The surface this binder covers on the flagellar biosynthesis regulator FlaF, from Fodinicurvata, is mostly helical. Leucine, isoleucine, valine and phenylalanine side chains lie among small serines and a threonine, with charged residues nearby. The binder is an 83-residue miniprotein that meets it with its first and third helices. Nothing here has been measured: every structure and outcome is a computed prediction.

The target: MTDSISPSMSKAYLNAYAQAQSMRSVRSREADIFRRVIWGLKEARKSGERMQTVRAISDARRLWGVVHDSVVHPENHYPDQLKASLASIALTVLREVQSEEPDLDFLISVTASVGEGLDDAPSSSSAENS

The starting binder: QAILRFFIRIADRMLAHILKRIDKLASSPNGNPEKIESFRRRFAELADILQNSKNLSPEDIFELFKELMSLLEEIEEEEEEEE

Predicted complex (target, then binder):
Amino acid sequence: MTDSISPSMSKAYLNAYAQAQSMRSVRSREADIFRRVIWGLKEARKSGERMQTVRAISDARRLWGVVHDSVVHPENHYPDQLKASLASIALTVLREVQSEEPDLDFLISVTASVGEGLDDAPSSSSAENS
Amino acid sequence: QAILRFFIRIADRMLAHILKRIDKLASSPNGNPEKIESFRRRFAELADILQNSKNLSPEDIFELFKELMSLLEEIEEEEEEEE
């Protein structure tokens, strides 16, 4: 029994665990941004308020600008054809957010699909939660 | 694998958007029936490709989005001509 080894292993384990949690926290913050934009779009659709809709669309435009820039960034190592397809999606969304009457259902759905891709789902358990 | 599922979800959302625009265009009294039928046929072809998406290659993905963009642009042009 080597308790001194145990404390040293516990410290190293805690450091590795904190590092893993920090990396999950970064992805969680990215997912939080998507969730906030989605929530704003859903609230604007529900309320019908003009200023709320303008703000929600502006937030979506800003988010998708970042998405587009991330896709086309030189350090993005996806295959060129996939980068082109993803860039086309982002540009389609950016065109929609600039239209006079943006399709909020489309914006919500496509933004949610990207946000779902950012979430960890090691267990996509279908357990019903009420 | 995860990238393919993500891509399939996005393509599905784009098709749903396109279908809504085709249906709106078809309900217009000034719609061009032959173009609307062509849009519906192209929509059905793309939807079938997506439904059978188990073995999409990267090249298939690129072609699918090229066709989705082309179809949407042609629908937008037809919408502008309806007055």

Each variant adds mutations to the incumbent, the best design so far, and is compared with it. Mutations always refer to the binder.

Q: What does M69N do to binding?

A: It improves predicted binding, and this variant becomes the incumbent. On the binder's third helix, Met69 rested against the target's Ser88. Asparagine instead hydrogen-bonds to the target's Thr92 and Arg95. These neighbours are all polar, so a short amide probably suits them better than a greasy chain.

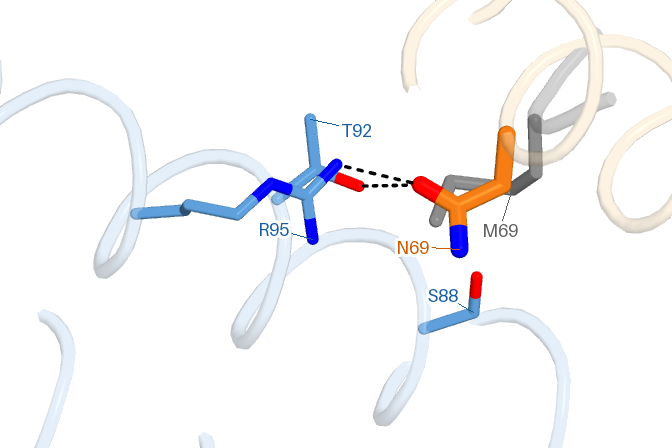
M69N beside the target's Ser88, Thr92 and Arg95, with the old side chain gray, the new one orange and target residues blue. Only one of the repeated predictions is pictured each time, with dashes for its possible hydrogen bonds; the text follows the consensus of the predictions, so the two can differ.

Q: Does F62I leave binding unchanged?

A: No, predicted binding falls sharply, and the incumbent stays. Phe62, also on the third helix, lies against the target's Gln81 and Ala84. With isoleucine, the binder cannot be placed reliably, so there are no new contacts to read. A broad ring may cover this spot in a way a branched chain cannot.

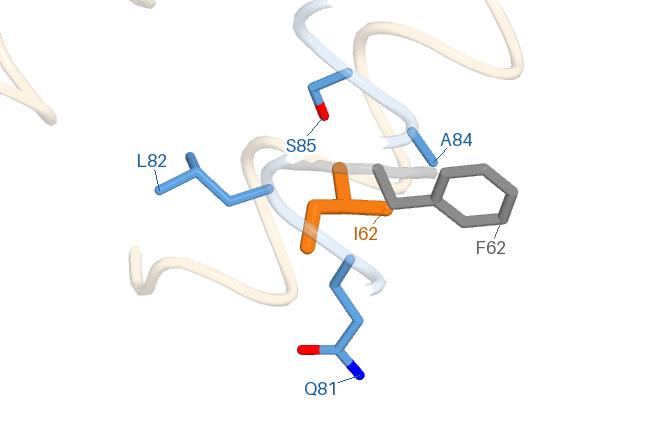
F62I with the target's Gln81, Leu82, Ala84 and Ser85.

Q: Consider F7Q with K20R. Do they raise, lower or preserve binding?

A: They roughly preserve predicted binding, and neither is adopted. On the first helix, Phe7 touches the target's Leu82, Ser85, Leu86 and Ile89. Glutamine gives up the hydrophobic contacts but hydrogen-bonds to the target's Ser85 and Gln81 backbone. Lys20 forms salt bridges with the target's Asp103 and Asp105, while arginine keeps only Asp103. Gains and losses may cancel, though the mutations cannot be judged separately.

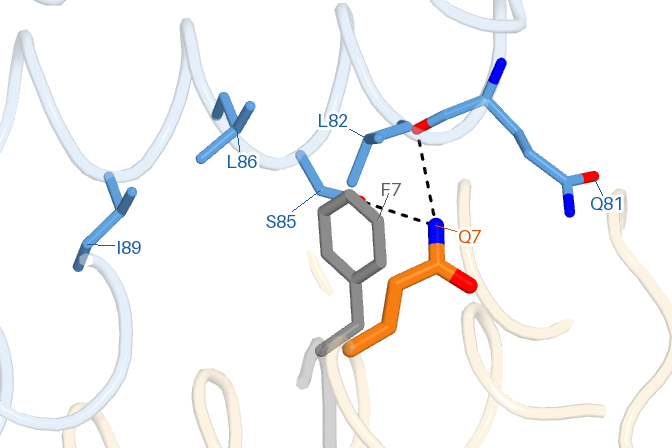
F7Q with the target's Gln81, Leu82, Ser85, Leu86 and Ile89.

Q: Does F62T loosen the binder's hold?

A: Yes, the predicted hold weakens, so Phe62 stays. Threonine still touches the target's Gln81 and adds hydrogen bonds to that residue's backbone and to Ser85, but loses Ala84. Those bonds may explain why it fares less badly than isoleucine. Both results suggest that the ring's coverage is hard to replace with a smaller side chain.

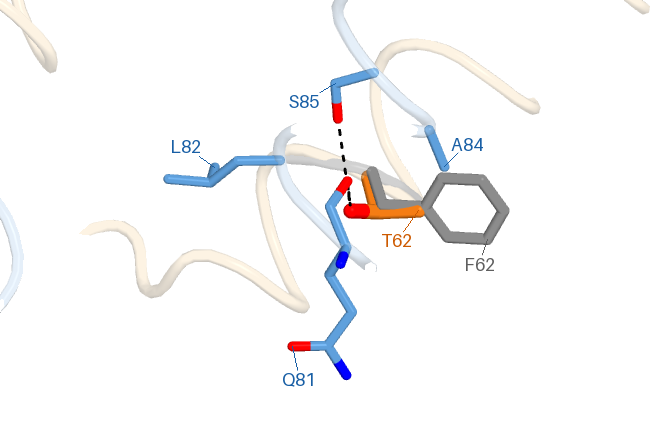
F62T with the target's Gln81, Leu82, Ala84 and Ser85, the old binder laid onto the new pose.

Q: Do F6W and H17M make the binder stick better?

A: No, predicted binding is far worse, and both are dropped. In the incumbent's first helix, Phe6 sits against the target's Leu86 and Val114, while His17 hydrogen-bonds to the target's Glu96 and Asp103 and touches Phe106. The variant has no trustworthy bound arrangement. Tryptophan may be too bulky, and methionine cannot reproduce histidine's hydrogen bonds, but blame cannot be assigned to either.

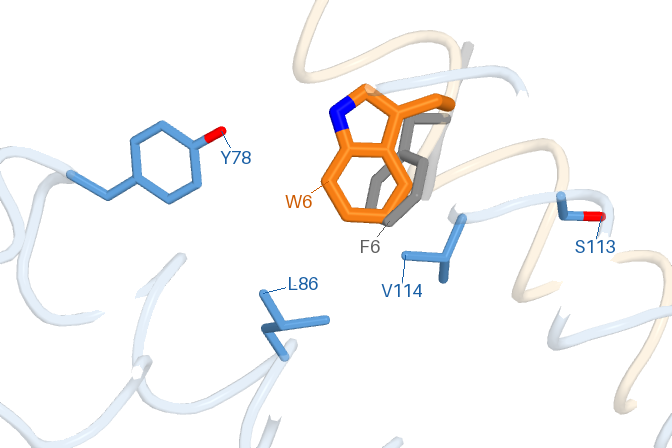
F6W with the target's Tyr78, Leu86, Ser113 and Val114.

Q: How does binding respond to P58E?

A: Predicted binding is impaired, and the incumbent stands. Pro58, on the third helix, nestles against the target's Leu82. Glutamate keeps that contact and also reaches the target's Pro79, so lost contact here is not the explanation. Placing a charge against nonpolar residues, with no salt bridge to compensate, may be the cost.

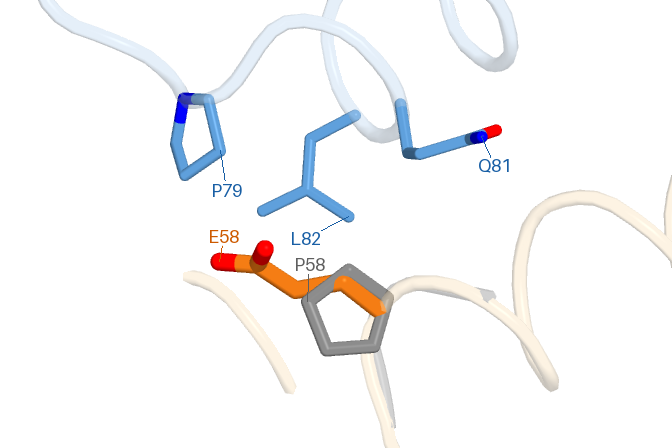
P58E with the target's Pro79, Gln81 and Leu82.

Q: Is binding the same after R13A?

A: No, it is predicted to drop steeply, and Arg13 is kept. This first-helix arginine lies along the target's Phe106 and Ser109. With alanine, no dependable pose emerges. Arginine is more than a charge: its long stem and flat tip offer packing surface, which a lone methyl group presumably cannot replace.

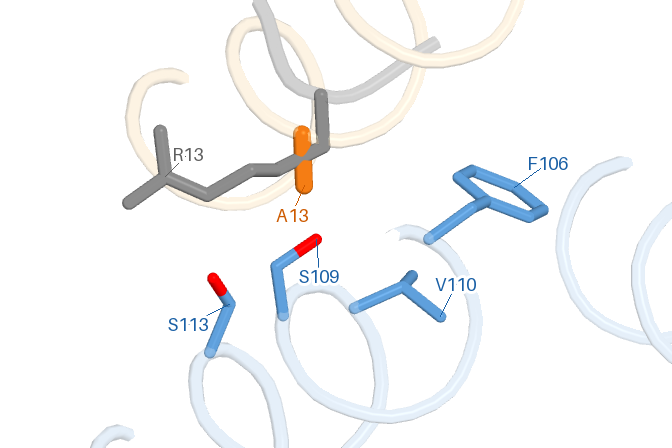
R13A with the target's Phe106, Ser109, Val110 and Ser113, the variant laid onto the earlier design's pose.

Q: Take F7M. Does binding rise, fall or hold?

A: It falls in the prediction, so Phe7 remains. Methionine still meets the target's Leu82, Ser85 and Leu86 but misses Ile89, and the salt bridge from the binder's Arg9 to the target's Glu116 disappears. It seems to give up some of the ring's packing without the hydrogen bonds that glutamine offered in exchange.

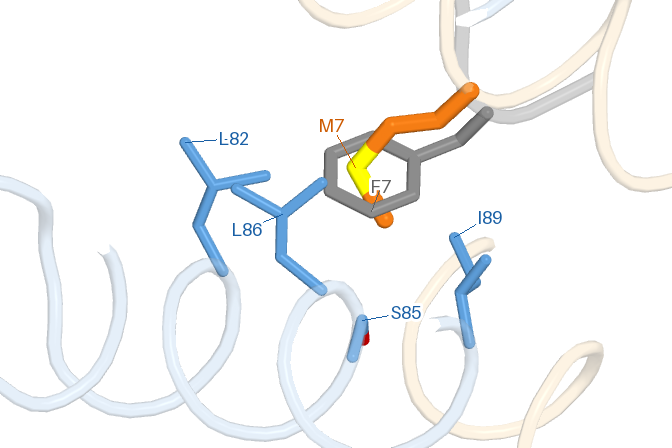
F7M with the target's Leu82, Ser85, Leu86 and Ile89.

Q: Do R9H and E59R reduce the binder's grip?

A: Yes, the modelled grip is reduced, and neither is kept. Arg9, on the first helix, touches the target's Ser113 and pairs with Glu116. The shorter, usually uncharged histidine hydrogen-bonds to Ser113 but loses the salt bridge. On the third helix, position 59 only grazes the target's Gln81, as glutamate or arginine. The lost bridge is a plausible cause, though the charge reversal could also contribute.

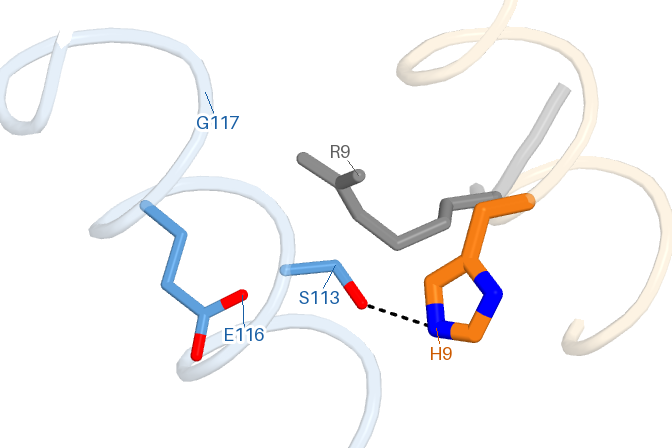
R9H with the target's Ser113, Glu116 and Gly117.

Q: Do M14F and K20R help the binder stick?

A: Yes, predicted binding improves greatly, and this is the new incumbent. Met14, on the first helix, reached only the target's Phe106. Phenylalanine spans the target's Ile89, Thr92 and Phe106, linking both target helices. Arg20 again pairs with the target's Asp103 and gives up Asp105. The binder's Arg13 adds contact with the target's Val110, and the gain comes despite Arg9 losing its bridge to the target's Glu116. The ring's wider packing is an appealing explanation, but neither mutation is tested alone.

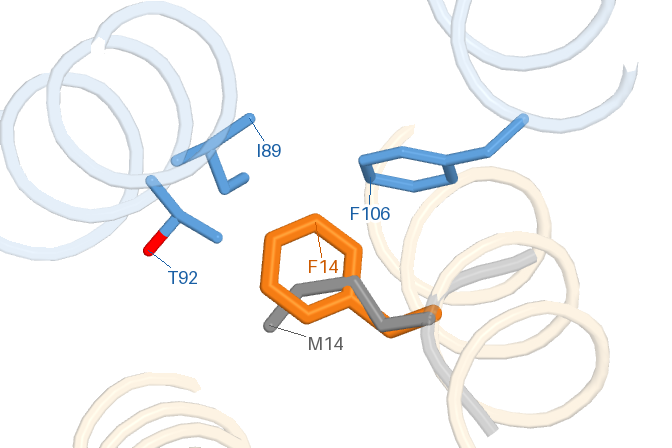
M14F with the target's Ile89, Thr92 and Phe106.

Q: What is the effect of R20I?

A: Predicted binding is badly impaired, so Arg20 stays. Its salt bridge with the target's Asp103 gives way to a glancing touch from isoleucine, and the binder's Lys24 loses its bridge to the target's Glu101. This acidic loop appears to favor a long, positive partner, which both lysine and arginine provide.

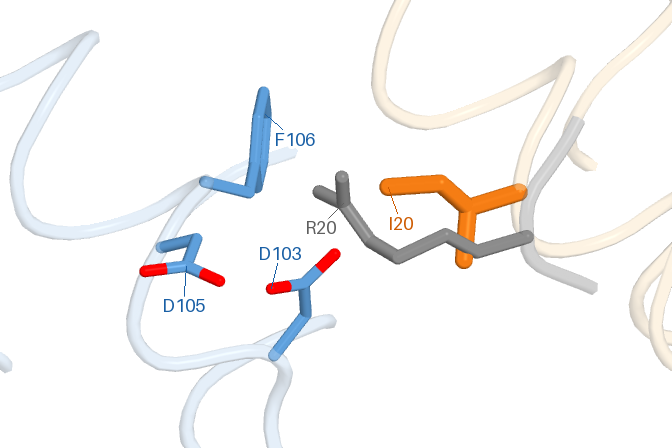
R20I with the target's Asp103, Asp105 and Phe106.

Q: Does L72Q leave binding as it was?

A: No, computed binding goes far down, and the mutation is discarded. Leu72, on the third helix, only brushes the target's Thr92 and Arg95, and glutamine brushes just Thr92. Such faint contacts do not explain so large a loss. The binder's Asn69 also loses its hydrogen bond to the target's Thr92, so leucine may help position its neighbours.

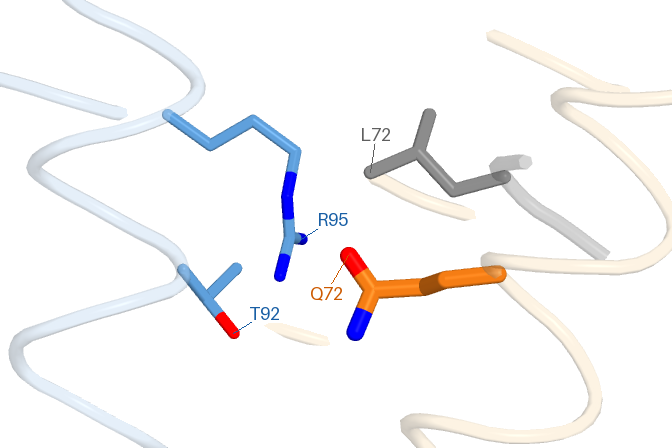
L72Q with the target's Thr92 and Arg95.

Q: Consider I3V, P58A, F65L and E76V together. Which way does binding go?

A: Far down, by prediction, and all are dropped. Shrinking the first helix's Ile3 loses steady contact with the target's Tyr78, and shrinking Pro58 loses the target's Pro79 and Leu82. Along the third helix, Phe65 rested on the target's Ile89, which leucine scarcely reaches. Valine at 76 touches the target's Arg95 but cannot form glutamate's salt bridge. The interface thins in several places, and no single mutation can be blamed.

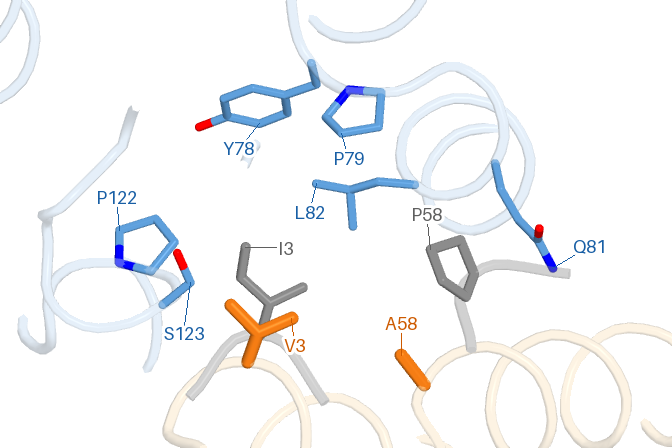
I3V and P58A with the target's Tyr78, Pro79, Gln81 and Leu82.

Q: Do F6M, I10V, R21K and S70A weaken the hold?

A: No, the predicted hold is firmer, and the incumbent now carries all four. On the first helix, Met6 keeps phenylalanine's contact with the target's Val114, trading Leu86 for Gly117. Val10 meets the target's Ile89 as isoleucine did. Lys21 only skims the target's Glu96, where arginine made a salt bridge. Position 70 has no steady target contact either way, though alanine generally favors helices. The binder's Leu4 newly touches the target's Leu82, and His17 settles against the target's Glu96. Slimmer side chains may seat the helix better, but the credit belongs to the set.

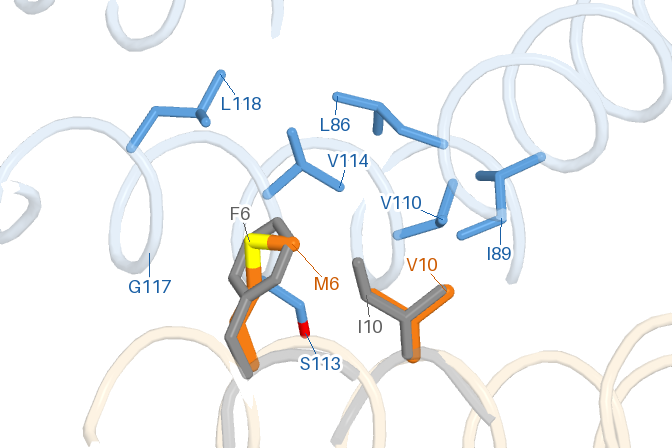
F6M and I10V with the target's Leu86, Ile89, Val110, Val114 and Gly117.

Q: Does H17L make the binder stick better?

A: No, predicted binding stays roughly where it was, and His17 is retained. Leucine gives up histidine's hydrogen bonds to the target's Glu96 and Asp103 yet still lies against Asp103 and Phe106. Those bonds therefore look dispensable here, perhaps because water can satisfy the acids or leucine's packing compensates.

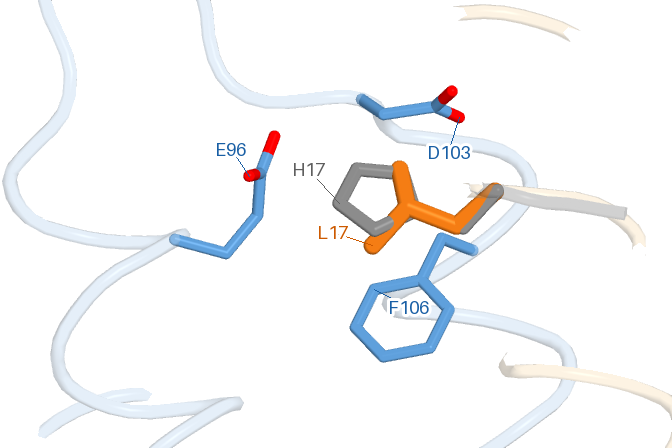
H17L with the target's Glu96, Asp103 and Phe106.

Q: How do L72F and E76N affect binding?

A: They severely impair predicted binding, and the incumbent stays. Phenylalanine presses on the target's Thr92, which Leu72 merely skirted. Asparagine escapes Glu76's proximity to the target's like-charged Glu96, but loses the salt bridge and most contact with Arg95. The binder's Arg13 also loses its hydrogen bond to the target's Ser113. Crowding at 72, the missing charge at 76, or both could be responsible.

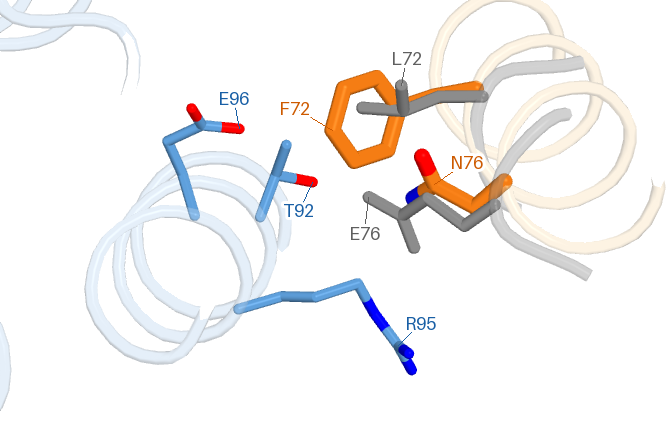
L72F and E76N with the target's Thr92, Arg95 and Glu96.

The best design overall carries F6M, I10V, M14F, K20R, R21K, M69N and S70A. It is predicted to bind far better than the start, with a confidently modelled interface.

Its sequence: QAILRMFIRVADRFLAHILRKIDKLASSPNGNPEKIESFRRRFAELADILQNSKNLSPEDIFELFKELNALLEEIEEEEEEEE

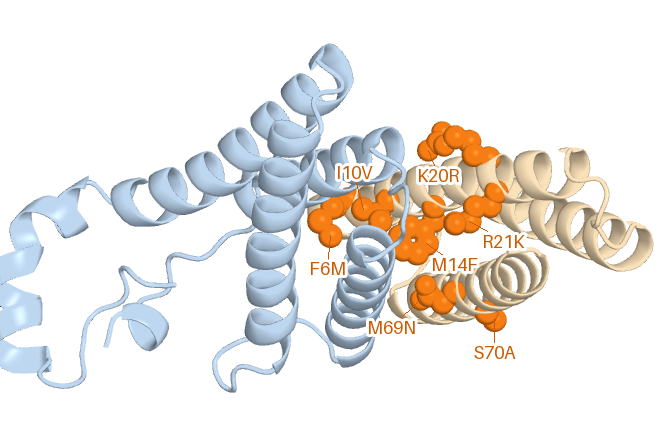
The final complex, with the target pale blue, the binder pale orange and side chains that differ from the start as orange spheres.

So what does FlaF want? The predictions favor broad hydrophobic coverage. The binder's Phe7, Phe14 and Phe65 converge with Val10 on the target's Ile89, and Phe62 covers the target's Gln81 and Ala84. The binder's long Arg13 lies across the target's Phe106, Ser109 and Val110, while Met6 meets the target's Val114.

Around that packing, they favor matched polar groups: asparagine at binder position 69 beside the target's Ser88 and Thr92, and a positive side chain at 20 for the target's Asp103. On less direct evidence, they also favor keeping the binder's Arg9 and Glu76 opposite the target's Glu116 and Arg95. Binder position 17 accepts histidine or leucine.

The predictions argue against smaller side chains at binder positions 13 and 62, methionine at 7, glutamate at 58 and isoleucine at 20. They also favor leaving the binder's Leu72 in place, however little it appears to touch.